The target is the response regulator receiver domain-containing protein from Dokdonia.

Target sequence: MQGINRIVIAHRNQGIIDTITAHIALKYHITCKTTNDGFVALRNILKLGPELVIIEADLPYLNATDIIRCINKKGYTTKFIVITPDISIKLPCVSETKKVRTLPCHTQVIKTSYNPDNLNPLLELIDQIEIKQRKISY

Starting nanobody, numbered sequentially along the chain: QVQLVESGGGLVQAGGSLRLSCAASGSSLSKYAVGWYRQAPGKQRELVAAITTKSRTPYADSVKGRFTLSRDNAKNTVYLQMNSLKPEDTAVYYCNVLNRDQYWGQGTQVTVSS

Predicted structure:
């Protein structure tokens, strides 16, 4: 029962969703809840209480900033991976590089860039988070 | 709505091979990522292989090196070549558009005897 069992993925590009979900299903045997819009993403997060959300920064209806603020205000410890073409965007609760600090946030947020020709760095990031989460959940 | 029909299952001895087919109608398969799933008795359906629209073919660790997924767009068909079959591969095999939670076919039974 411990570790990551509930994952929400929200992205406008179905190819990205398909790549991420196939990787997670094949490697970890987890079926993800997926959507293309921010309002459905928020509803799925509230309903499922996922340990991990993988989300595009700019989604229709609600963007990642709005969703992270809402989830953090509700006290969730959900971990977010935000996919963005511009890693300079400011997001709530972003973990600082090289230094682990106690933030005033309940959630953890990691930004990552999108490369349509090579998604391996994103998949490796997902693998690192899954491994850490399993160790912590013991 | 693309409709998918599985075929090619059967009874085979351990170490044997089968080729499953996933024939599409109603739309071109080239537009879709397709997954092969299996469901053993008493277990949930699990993804074992997928082929993306860019023809990447990820596999579950349990089948890597033994199963090969391919797409023939001219025949509007996806194939799953299963080699070195083991009794634990025994299941009903389904194909579907990846991440589609409805429109499942009847599946095709694969039984691997020891």

All structures and outcomes here come from computer prediction, and no binding was measured.

## Mutant 1

The binder's framework Tyr59 grazes target Leu26, and its CDR3 Leu98 rests against target Asp18. What happens with p.Tyr59Trp and p.Leu98Ile?

Result: A large predicted loss against the starting design, our baseline. No reliable pose emerges. The bigger ring or the earlier branching of isoleucine could disturb the fit.

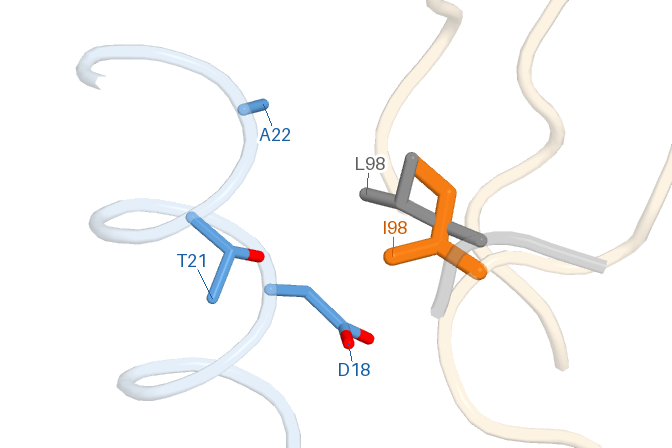
The p.Leu98Ile edit overlaid on the earlier pose near Asp18, Thr21 and Ala22, with the old side chain gray, the new orange and target residues blue. The close-ups each come from a single predicted structure, whose polar contacts are dashed; a bond that most other predictions lack is treated as absent in the text.

## Mutant 2

In CDR2, Pro58 lies against target Leu26, while CDR3's Asp101 has no steady partner. How do p.Pro58Leu and p.Asp101Pro fare?

Result: A predicted gain, and both edits enter the baseline. Leu58 brushes target Thr19, Ala22, His23 and Leu26, Pro101 has no steady contact, and binder Leu47 leaves target Ala25. Leucine's reach along the helix or proline's stiffening of CDR3 could be responsible.

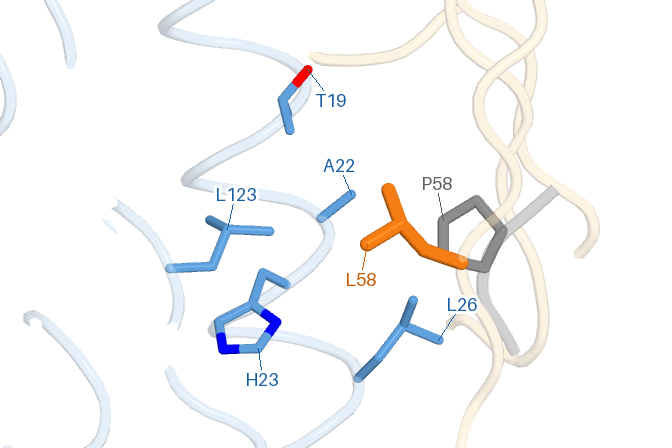
The p.Pro58Leu edit beside target Thr19, Ala22, His23 and Leu26.

## Mutant 3

CDR3's Arg100 only skims target Gln14. What does p.Arg100Asn do?

Result: The edit brings a predicted gain and joins the baseline. Asn100 hydrogen-bonds to both backbone and side chain of Thr34, on a target strand. Binder Thr52 and Thr53 gain contacts with target Asp18, and Leu47 trades target Ala22 for Ala25. A short amide probably suits the strand better than a long, mobile cation.

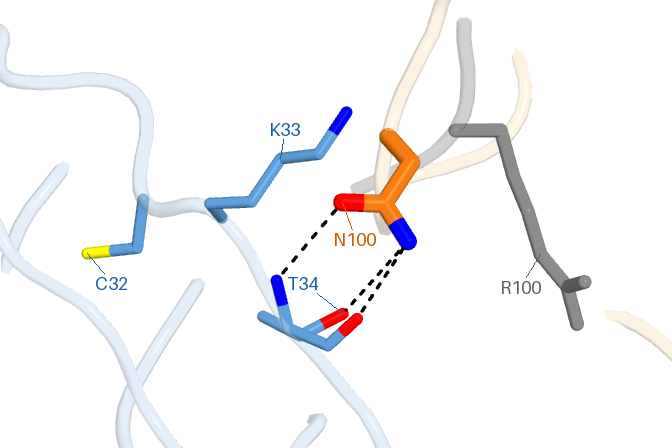
The p.Arg100Asn edit near target Lys33 and Thr34, with the old binder overlaid on the new pose.

## Mutant 4

Next door, Asn99 hydrogen-bonds to target Asp18 and Thr21. What comes of lengthening it with p.Asn99Gln?

Result: A predicted loss. Gln99 keeps both partners, adds a bond to target Thr34, and packs against both threonines. These richer contacts do not explain the outcome.

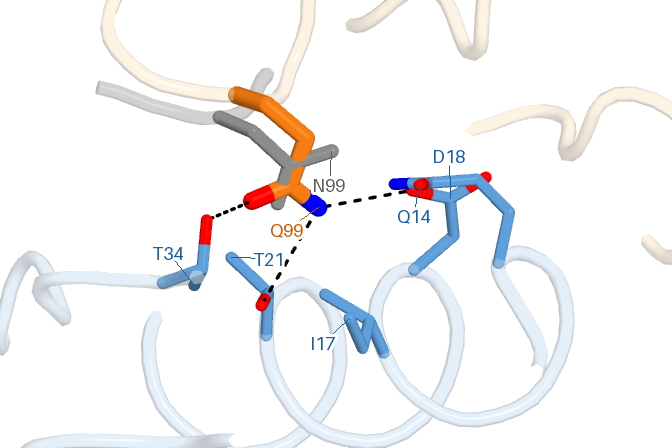
The p.Asn99Gln edit among target Asp18, Thr21 and Thr34.

## Mutant 5

And if p.Asn99Val replaces that amide, bonded to target Asp18 and Thr21, with hydrocarbon?

Result: The predicted loss is large. Val99 merely grazes target Gln14, Ile17, Asp18 and Thr34. Binder Thr53 and Asn100 each lose a backbone hydrogen bond, and Leu98 leaves target Thr21. Position 99 appears to need a polar tip.

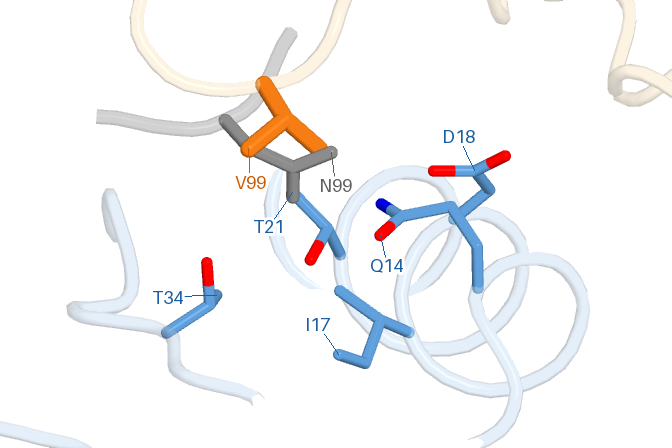
The p.Asn99Val edit near target Ile17, Asp18 and Thr34.

## Mutant 6

In CDR2, Thr53 bonds to target Asp18 through backbone and side chain, while Arg56 brushes target Thr19 and Leu119. Where do p.Thr53Asn and p.Arg56Leu lead?

Result: To a predicted loss. Asn53 has no steady contact, Leu56 only skims Thr19, and binder Thr52, Leu98 and Asn100 each shed a contact. Losing the grip on Asp18 is a plausible cause, though neither edit is isolated.

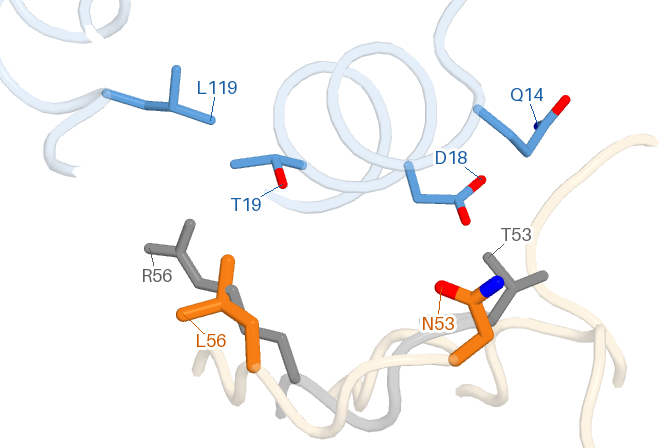
The p.Thr53Asn and p.Arg56Leu edits with target Asp18, Thr19 and Leu119.

## Mutant 7

CDR1's Ala33 sits against target Asp18, and Asn99 bonds to target Asp18 and Thr21. What if p.Ala33Gly accompanies p.Asn99Gln?

Result: The pair gives a predicted gain and is carried into the baseline. Gly33 hardly touches Asp18, while Gln99 bonds to it and packs against target Ile17. Binder Leu47 regains target Ala22, Asn100 settles against target Thr34, and Leu98 leaves target Thr21. Only glycine distinguishes this from mutant 4, so removing a methyl group may let the longer amide sit well.

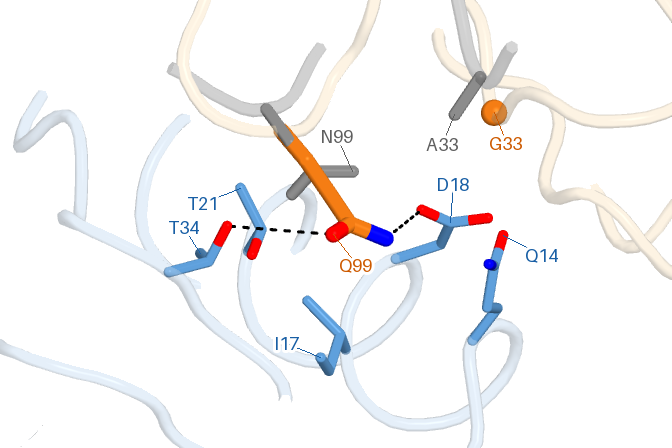
The p.Ala33Gly and p.Asn99Gln edits near target Ile17 and Asp18.

## Mutant 8

In this baseline, Leu98 packs against target Asp18 and Ala22, and Pro101 against Thr31 in a target loop. What follows from p.Leu98Asn with p.Pro101Leu?

Result: A large predicted loss, with no dependable pose. Removing a hydrophobic contact and loosening CDR3 could each contribute.

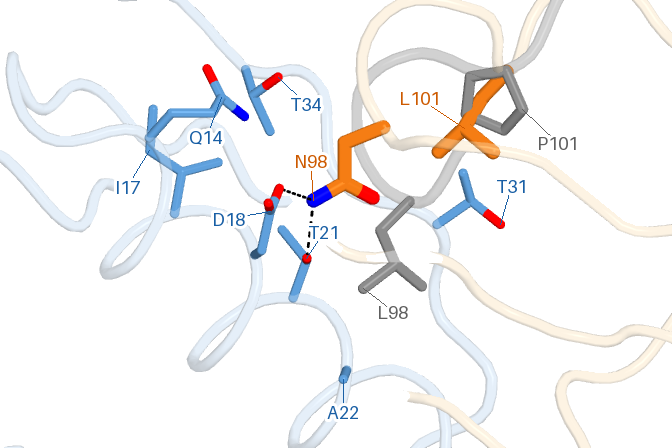
The p.Leu98Asn and p.Pro101Leu edits with target Asp18, Ala22 and Thr31.

## Mutant 9

Gly33 lightly touches target Asp18, and Leu58 now lies against target Ala22 and His23. How does the interface take p.Gly33Lys and p.Leu58His?

Result: The model finds no convincing pose and predicts a large loss. Lysine may crowd Asp18, or the polar histidine may fit the helix poorly.

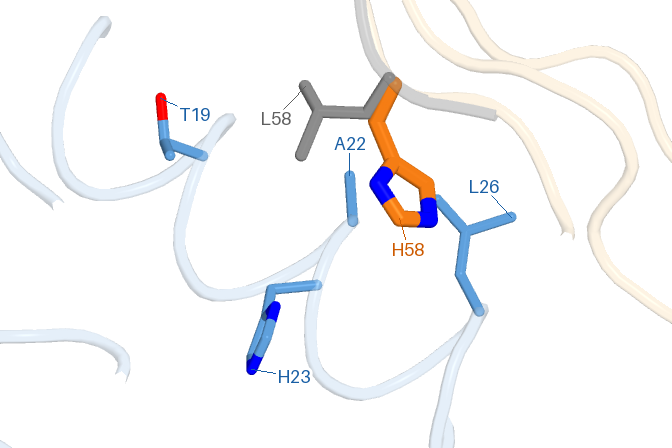
The p.Leu58His edit overlaid on the earlier pose beside target Ala22, His23 and Leu26.

## Mutant 10

Gly33 skims target Asp18, while Arg56 now bonds to target Thr19 and packs against target Leu119. What about p.Gly33Ser with p.Arg56Leu?

Result: A large loss is predicted. Ser33 bonds to Asp18, but binder Thr52 and Thr53 lose their hold on it, and Leu56 only brushes Thr19. Serine may displace better partners, although losing arginine could matter as much.

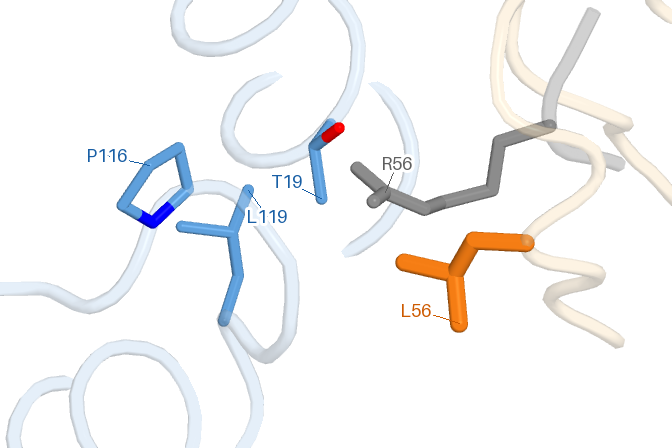
The p.Arg56Leu edit near target Thr19 and Leu119.

## Mutant 11

In CDR2, Thr52 rests against target Asp18, and Lys54 has no steady partner. What do p.Thr52Phe and p.Lys54Arg change?

Result: They produce a large predicted loss. Phe52 spreads over target Asp18, Thr19 and Ala22, binder Leu58 reaches target Leu26, and Arg54 remains unengaged. However, binder Thr53 and Gln99 lose their bonds to Asp18, suggesting that the ring wedges them away.

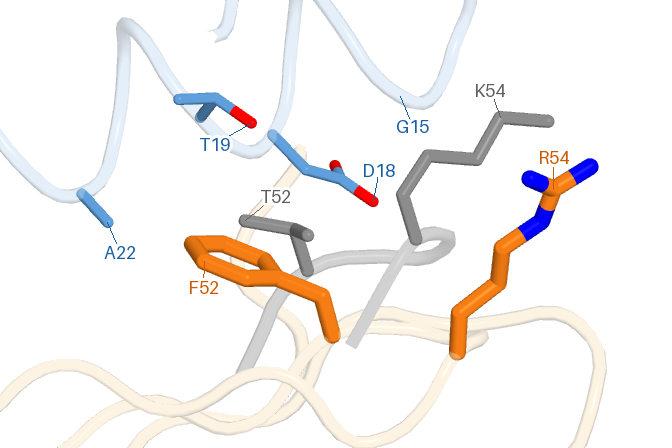
The p.Thr52Phe and p.Lys54Arg edits with target Asp18, Thr19 and Ala22.

## Mutant 12

Thr52 and Leu98 both lean on target Asp18, and Leu98 also on target Ala22. What if they swap polarity, through p.Thr52Ile and p.Leu98Gln?

Result: The predicted loss is large, and the pose uncertain. Extra bulk at 52 or weaker hydrophobic packing at 98 might explain it.

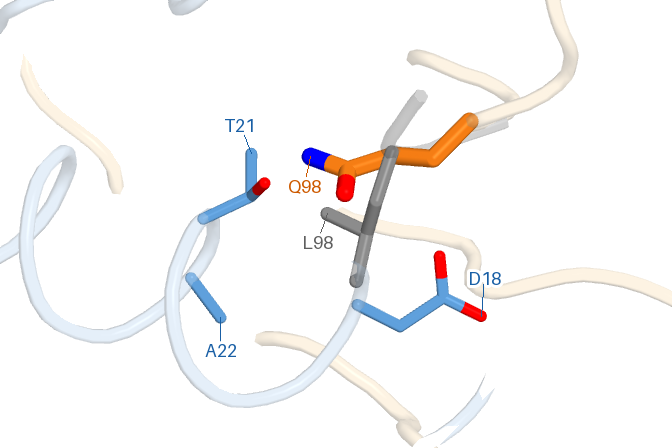
The p.Leu98Gln edit near target Asp18, Thr21 and Ala22.

## Mutant 13

Pro101 lies against target Thr31. What is the effect of p.Pro101Lys?

Result: This single edit causes a large predicted loss. Lys101 finds no steady partner, binder Leu98 leaves target Ala22, and Asn100 loses a bond to target Thr34. Proline's ring probably holds its CDR3 neighbors in position.

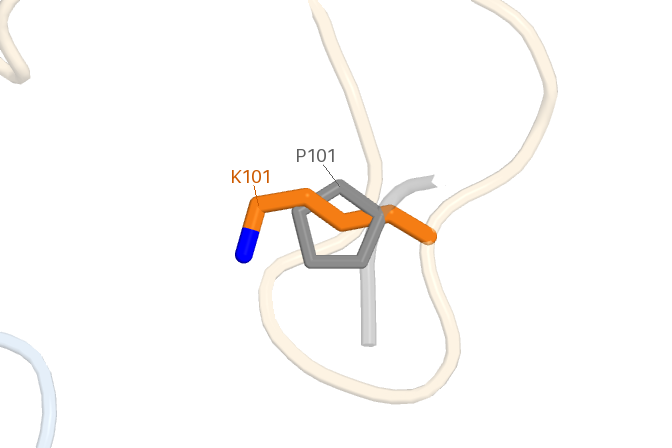
The p.Pro101Lys edit, with the old binder overlaid on the new pose and no target residue near enough to draw.

## Mutant 14

Leu98 covers target Asp18 and Ala22. How does a ring do there, with p.Leu98His?

Result: No trustworthy pose appears, and the predicted loss is large. With the edit isolated, we can infer that this spot prefers leucine's shape and nonpolar surface. The isoleucine, asparagine and glutamine mutants agree, although each carries another edit.

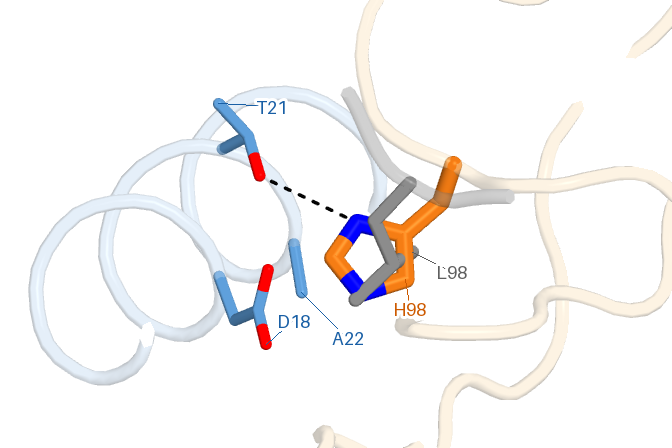
The p.Leu98His edit beside target Asp18, Thr21 and Ala22.

## Mutant 15

Arg56 contacts target Thr19 and Leu119, and Pro101 contacts target Thr31. What happens under p.Arg56Lys and p.Pro101Leu?

Result: A large predicted loss, without a settled pose. Lysine keeps the charge but lacks arginine's broad hydrogen-bonding tip, though losing proline might suffice.

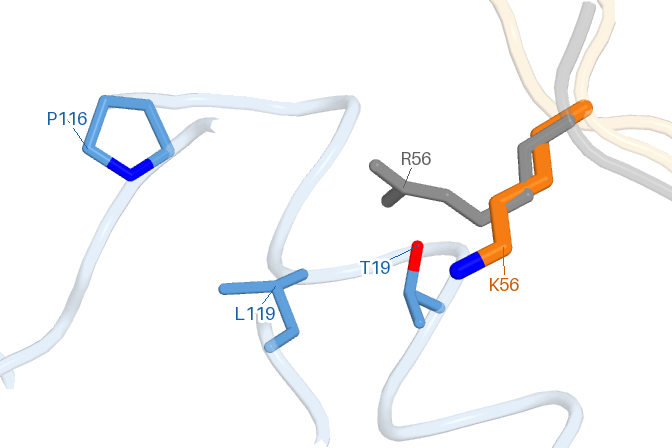
The p.Arg56Lys edit near target Thr19, Pro116 and Leu119.

## Mutant 16

Asn100 packs against target Thr34 and bonds to its backbone and side chain. What does p.Asn100Asp, similar in shape but charged, do?

Result: The prediction is a loss. Asp100 keeps no steady contact, perhaps because its carboxylate cannot donate a hydrogen bond as the amide can.

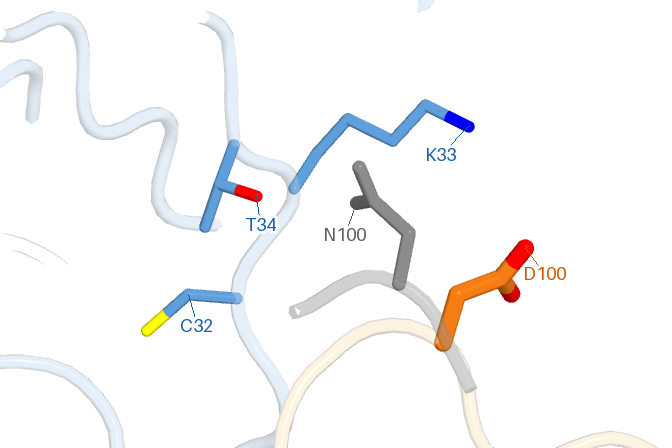
The p.Asn100Asp edit beside target Cys32, Lys33 and Thr34.

## Mutant 17

Gly33 just reaches the acidic target Asp18. How does p.Gly33Lys fare alone?

Result: A large predicted loss, with no credible pose. Lysine alone is thus enough to account for mutant 9. Lack of space apparently outweighs any charge attraction.

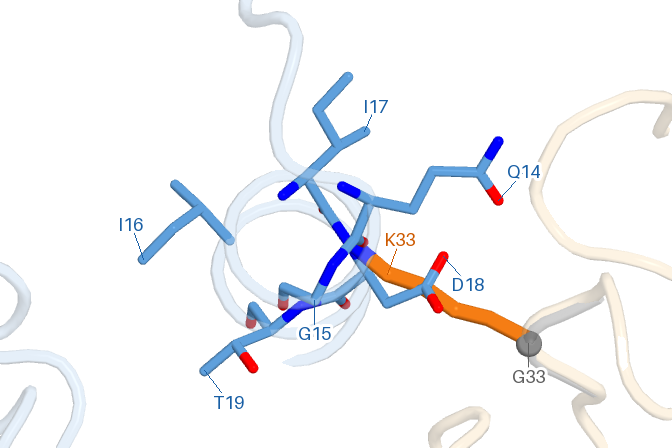
The p.Gly33Lys edit overlaid on the earlier pose near target Gln14, Gly15 and Asp18.

## Mutant 18

Pro101 rests on target Thr31. What does an aromatic side chain bring, with p.Pro101Tyr?

Result: It brings a large predicted loss. Tyr101 has no steady contact. Binder Arg56 gains a bond to target Asn120, but Thr53 releases target Asp18 and Leu58 leaves target Ala22. As with lysine, removing proline seems to unsettle contacts elsewhere.

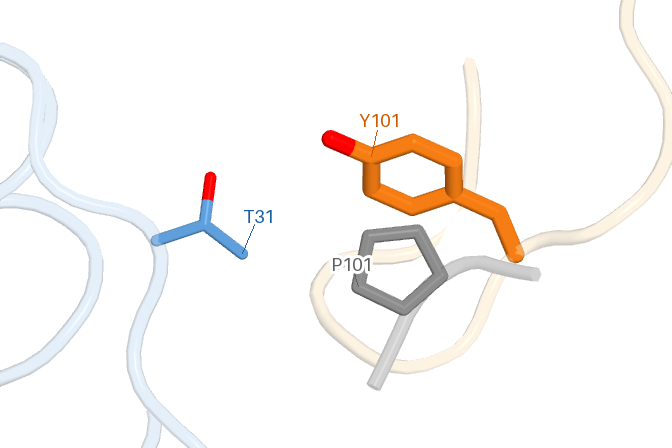
The p.Pro101Tyr edit with target Thr31.

## What this target wants

The best design is mutant 7, a large predicted gain over the start with a confidently modelled interface. It carries p.Ala33Gly, p.Pro58Leu, p.Asn99Gln, p.Arg100Asn and p.Asp101Pro.

Final sequence: QVQLVESGGGLVQAGGSLRLSCAASGSSLSKYGVGWYRQAPGKQRELVAAITTKSRTLYADSVKGRFTLSRDNAKNTVYLQMNSLKPEDTAVYYCNVLQNPQYWGQGTQVTVSS

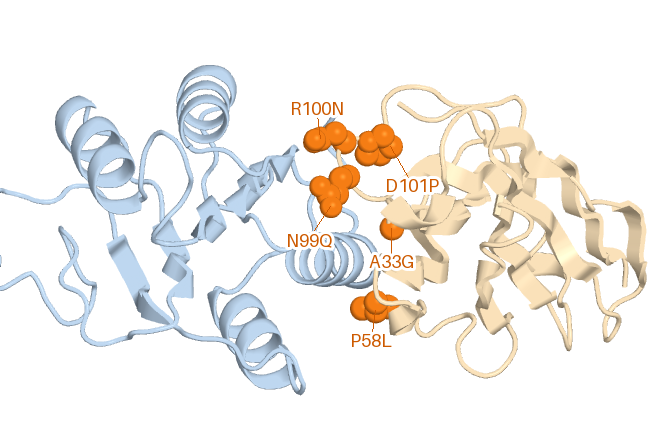
The final complex, with the target pale blue, the binder pale orange and the changed side chains as orange spheres.

The predictions favor a binder centered on target Asp18, with hydrogen bonds from Thr53 and Gln99, packing from Thr52 and Leu98, and glycine at 33 leaving room. Binder leucines 47, 58 and 98 cover the target helix around Ala22, and Arg56 reaches target Thr19 and Leu119. Target Thr34 favors a short, neutral amide at binder position 100, followed by Pro101 against target Thr31.

The predictions argue against lysine at 33, valine at 99, histidine at 98, a charge at 100 and replacing Pro101. Paired edits also caution against bulk at 52 and changing Thr53 or Arg56. Above all, they disfavor new contacts that come at the cost of the hydrogen bonds to Asp18.